The target was phytanoyl-CoA dioxygenase domain-containing protein 1: MACPSPSQLQKFQEDGFLVLEGFLSADECVTMQQRIGELVADMDVPVHCRIEFSTREDEQLRPKGESSKDYFLNSGDKIRFFFEKDVFDEKGNFLFPPEKSVNKIGHALHAYDPVFRSVTHSPKVQALARSLGFQVPVIVQSMYIFKQPHFGGEVLPHQDSTFLHTEPLGRLLGLWIALEDATLENGCLWFIPGSHTGGLSRRLVRTYAGSKLDITFLGSEPVRDASLFVPTPVRRGDLVLIHGEVVHKSEQKLSERSRHAYTFHLMESVDTVWSPDNWLQPTAELPFVPLYK

The starting design was an 83-residue helical minibinder: MSSEELQAERDELRDIAERIRRFYERRGMRHRLEDLGEMFDAFMDALNEGRAPEKVMRVFRRWLAQVLKDEREDRALDREDRQ

The site consisted mostly of target loops. One stretch presented acidic D86 and D89 alongside hydrophobic L95 and F96, followed by K100 in a helix. Other loops supplied H150, F151 and the segment from K253 to E256. The binder met this surface mainly through its second and third helices and the loop between them.

All structures and binding effects described here were computed, and none was tested experimentally. Each variant introduced one binder mutation into the working design, the best one up to that point.

## Variant 1: D70E

D70, in the binder's third helix, only grazed target K253 and L254. Given D70E, the binder was predicted to bind better. Glutamate packed against both residues and hydrogen-bonded to the L254 backbone, probably because its extra methylene carried the same charge within reach. Elsewhere, binder R30 and H31 gained hydrogen bonds to target E256, while binder R51 and Q66 lost some packing. D70E entered the working design.

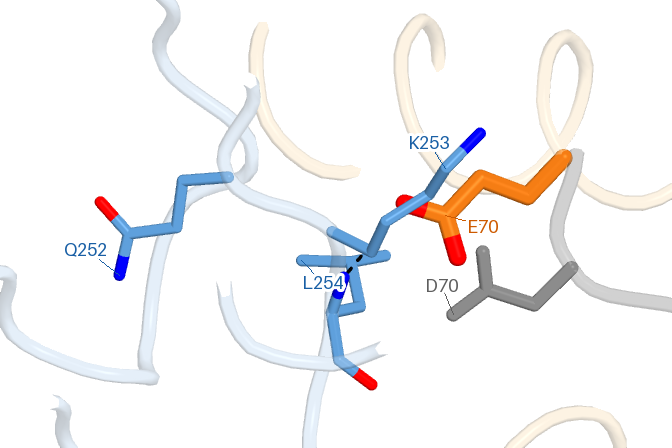
D70E beside target Q252, K253 and L254, with the old side chain gray, the new one orange and target residues blue. Here and below, any dashes link polar atoms that lie close in one sampled model; the description keeps to bonds found in a majority of the models.

## Variant 2: R51W

R51, in the loop before the third helix, lay against target D89 and formed a salt bridge with it. For the R51W variant, computed binding was far worse. No reliable bound arrangement emerged, but a bulky neutral ring would be a poor substitute for a flexible cation beside an aspartate. R51 was retained.

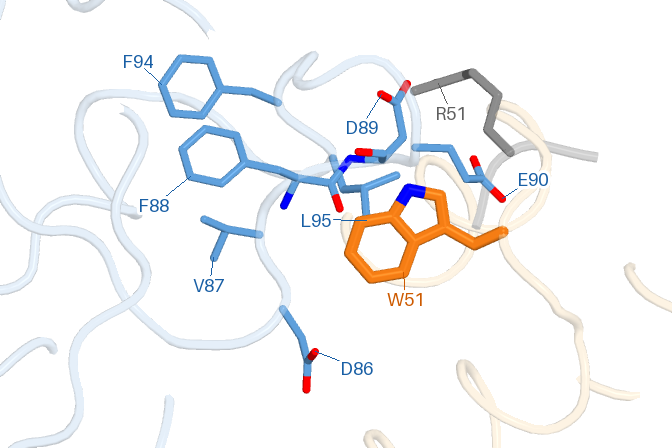
R51W laid onto the earlier design's pose, near target D89, F94 and L95.

## Variant 3: A52Y

In the same loop, A52 nestled against target D89 and L95, its backbone hydrogen-bonded to target E90. In the A52Y variant, the modeled interaction was weakened. Tyrosine hydrogen-bonded to D89 and touched D89 and E90, but the L95 contact and the backbone bond disappeared, as did the salt bridge from binder R51. The ring apparently displaced more useful contacts than it made, and alanine stayed.

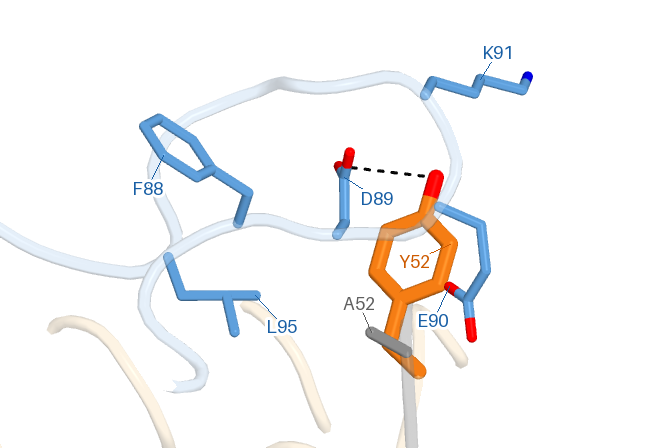
A52Y with target D89, E90 and L95.

## Variant 4: A52E

A52E placed a carboxylate where alanine met target D89, E90 and L95. With this mutation, the binder was expected to bind far worse, and it could not be placed with confidence. Like tyrosine, glutamate may have been too large here, with the added burden of repulsion from D89 and E90. It was set aside.

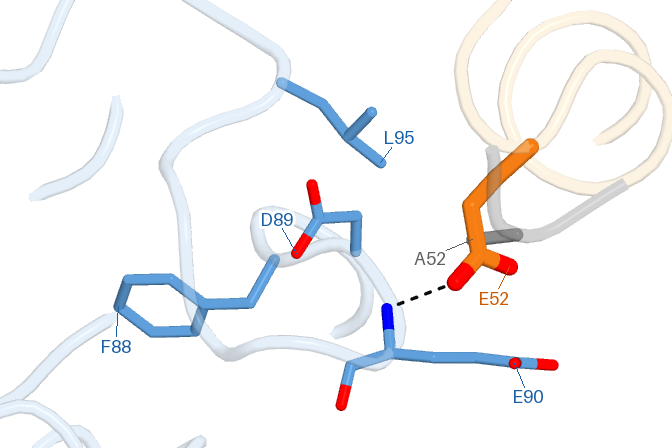
A52E with target F88, D89, E90 and L95.

## Variant 5: R32L

R32, in the second helix, rested against target P149, H150, S255 and E256. For the R32L variant, predicted binding was about the same. Leucine kept all of these contacts except P149, suggesting that the position did not need a positive charge. The working design was unchanged.

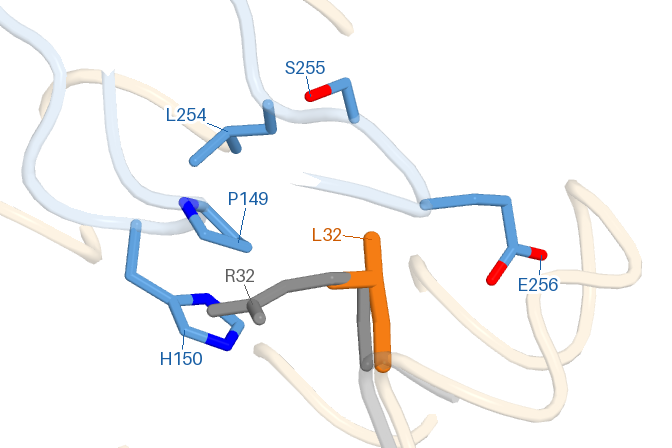
R32L among target P149, H150, S255 and E256.

## Variant 6: Y24M

Y24, in the first helix, made only glancing contact with target L254. In the Y24M variant, the computed interaction was weakened. Methionine had no persistent target contact. Binder F43 lost its packing against target L95, although binder R32 and R51 gained contacts. These shifts did not clearly explain the result, and Y24 was kept.

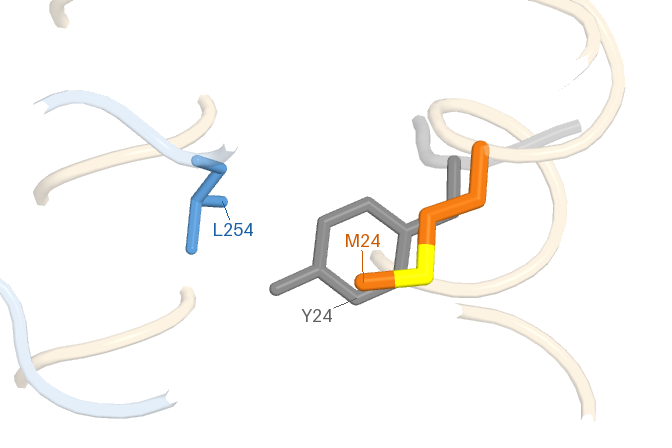
Y24M near target L254.

## Variant 7: E70Y

E70 lay along target K253 and L254 and hydrogen-bonded to the L254 backbone. Given E70Y, the binder was predicted to bind far worse. Its position on the target became uncertain. Considered with the aspartate result, this suggested a need for a hydrogen-bond acceptor of suitable reach, with aspartate too short and tyrosine too bulky. E70 remained.

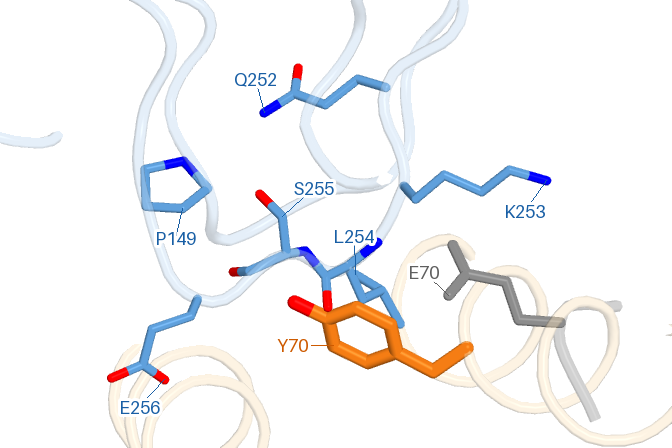
E70Y laid onto the earlier design's pose, near target K253, L254 and S255.

## Variant 8: R58L

R58, in the third helix, formed a salt bridge with target D86. For the R58L variant, modeled binding hardly differed. Leucine made no lasting contact with the target. Binder R62 also paired with D86, which may have made the lost bridge dispensable. The mutation was not carried forward.

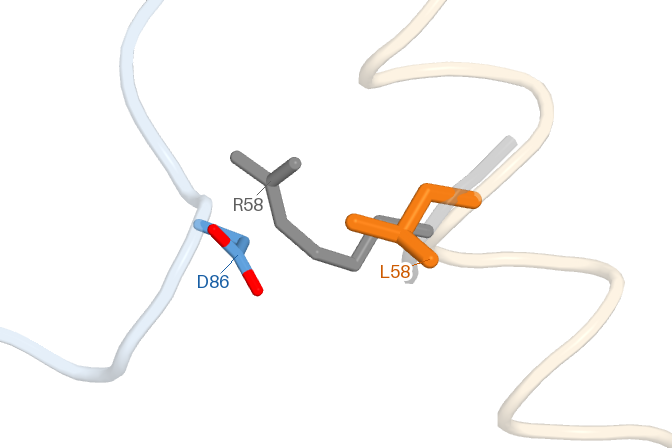
R58L beside target D86.

## Variant 9: R27A

R27, in the first helix, scarcely reached target L254. In the R27A variant, the predicted interaction was weakened. Alanine had no regular target partner, binder M39 lost its packing against target F151, and binder E38 came near the like-charged target E99. Arginine may therefore have helped indirectly, by positioning the binder's helices. It was retained.

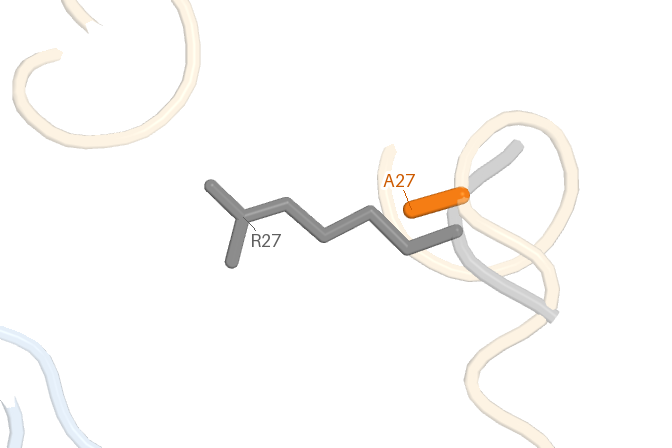
R27A with the old binder laid onto the new pose and no target residue close enough to draw.

## Variant 10: F43G

F43, in the second helix, packed against target L95 and F96. Given F43G, the binder was expected to bind far better. Glycine only brushed F96, but binder A42 now met that ring, and binder E38 and M39 packed against target K100. Although glycine usually destabilizes a helix, removing the large side chain probably let the neighboring residues settle closer to the target. F43G joined D70E in the working design.

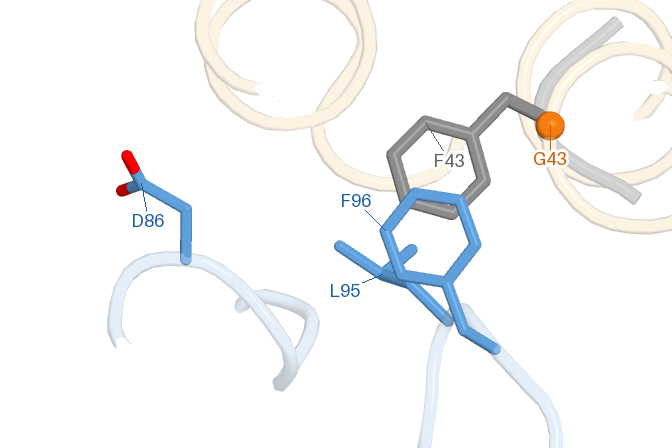
F43G with target D86, L95 and F96.

## Variant 11: R32A

R32 now touched target P149, S255 and E256 and hydrogen-bonded to the S255 backbone. For the R32A variant, computed binding was better. Alanine made only faint contact with target H150 and E256, so new contacts did not explain the gain. A small residue may have relieved crowding that leucine did not, although leucine was tried before F43G was present. R32A was carried forward.

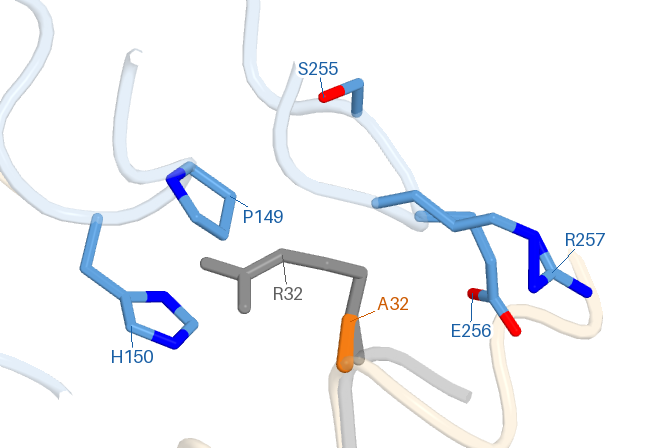
R32A among target P149, H150, S255 and E256.

## Variant 12: F23S

F23, in the first helix, leaned on target L254. In the F23S variant, the modeled interaction was preserved. Serine did not maintain the contact, which suggested that this packing was peripheral. The working design kept F23.

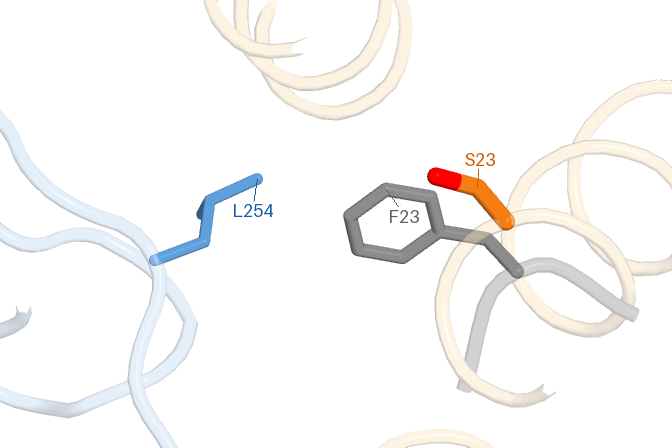
F23S near target L254.

## Variant 13: A42F

A42, in the second helix, sat against target F96. Given A42F, the binder was predicted to bind about as well as before. Phenylalanine spread across target L95, F96 and P97. There appeared to be room for a ring, but the broader contact brought no evident benefit, and A42 stayed.

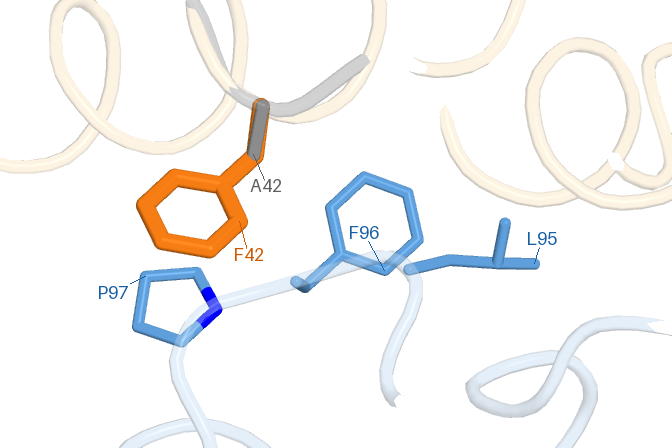
A42F with target L95, F96 and P97.

## Variant 14: W63Y

W63, in the third helix, packed against target H150. For the W63Y variant, expected binding was essentially unchanged. Tyrosine kept that contact and also reached target L254, so one aromatic side chain seemed able to stand in for another. The mutation was not adopted.

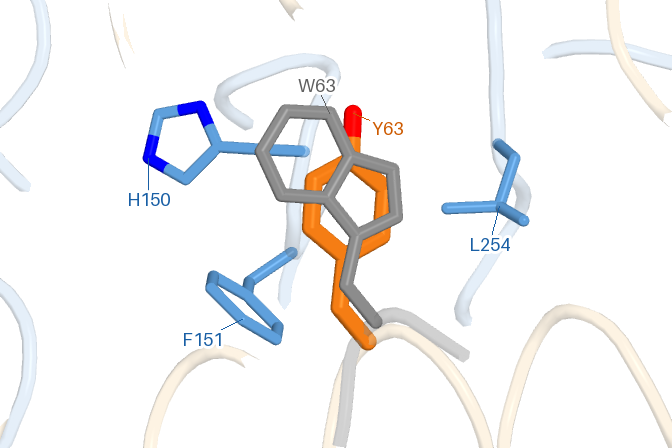
W63Y with target H150, F151 and L254.

## Variant 15: K55G

K55, in the third helix, formed a salt bridge with target E52, touched target D86 and L95, and hydrogen-bonded to the backbone of target F88. In the K55G variant, the computed interaction was preserved. Glycine retained only a marginal contact with D86, so the contacts did not account for this tolerance. Lysine's interactions may only have repaid the cost of desolvating and immobilizing it. K55 remained.

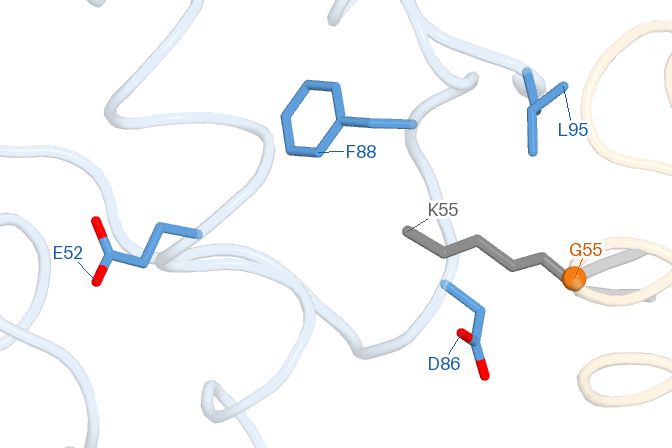
K55G with target E52, D86, F88 and L95.

## Variant 16: W63S

W63S replaced the ring resting on target H150 with a small polar group. With this mutation, the binder was predicted to bind far worse, and no dependable model of the complex was obtained. Since tyrosine had been tolerated, the position probably required a broad packing surface that serine could not supply. W63 was kept.

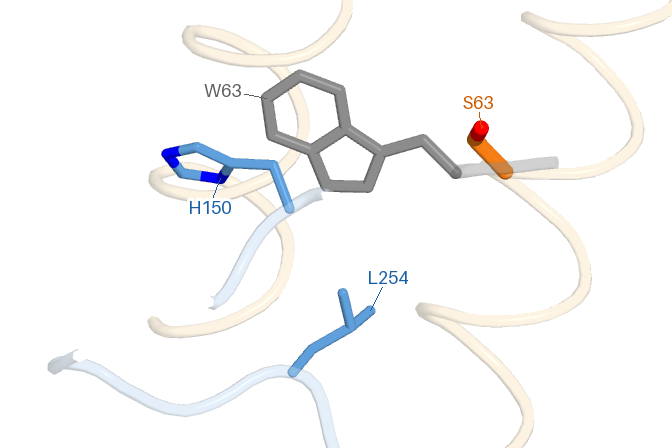
W63S laid onto the earlier design's pose, near target H150 and L254.

## Variant 17: E73D

E73, in the third helix, formed a salt bridge with target K253. For the E73D variant, modeled binding was about the same. The shorter aspartate no longer engaged the target consistently, implying that the bridge contributed little. The working design was unchanged.

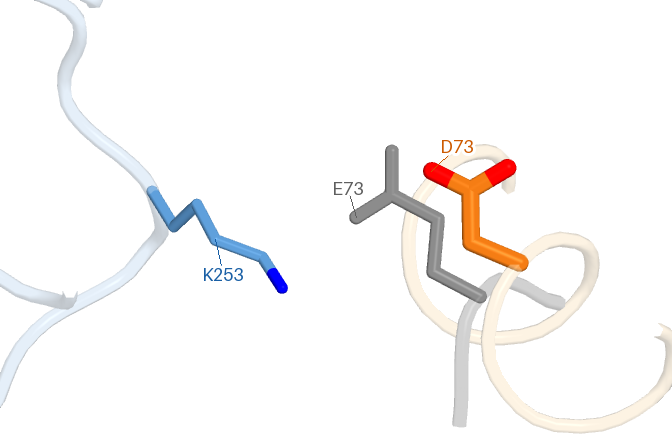
E73D beside target K253.

## The final design and its interface

The best design overall combined R32A, F43G and D70E, and was predicted to bind far better than the start: MSSEELQAERDELRDIAERIRRFYERRGMRHALEDLGEMFDAGMDALNEGRAPEKVMRVFRRWLAQVLKEEREDRALDREDRQ

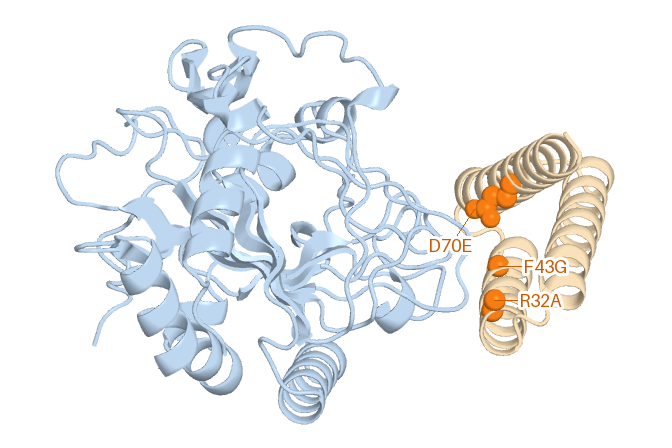
The final complex, with the target pale blue, the binder pale orange and the side chains that differ from the start as orange spheres.

In this confidently modeled interface, binder M39, A42, V56, V59 and F60 covered the hydrophobic surface formed by target L95, F96 and F151. Around it, binder D35 and E38 paired with target K100, and binder R58 and R62 with target D86. Of these binder positions, only 42 and 58 were varied.

The predictions favored glutamate at binder position 70 to reach the backbone of target L254, an aromatic residue at 63 against target H150, and arginine at 51 opposite target D89. They favored small residues at binder positions 32, 43 and 52, and retention of Y24 and R27 despite their slight contact with the target. Binder positions 23, 42, 55, 58 and 73 each tolerated the one substitution tried, so a visible contact was not in itself evidence of importance.

The changes to avoid, according to the predictions, were a bulky or acidic residue at binder position 52, tryptophan at 51, tyrosine at 70, loss of the ring at 63, and a return to phenylalanine at 43, where a large side chain seemed to keep its neighbors from packing against the target.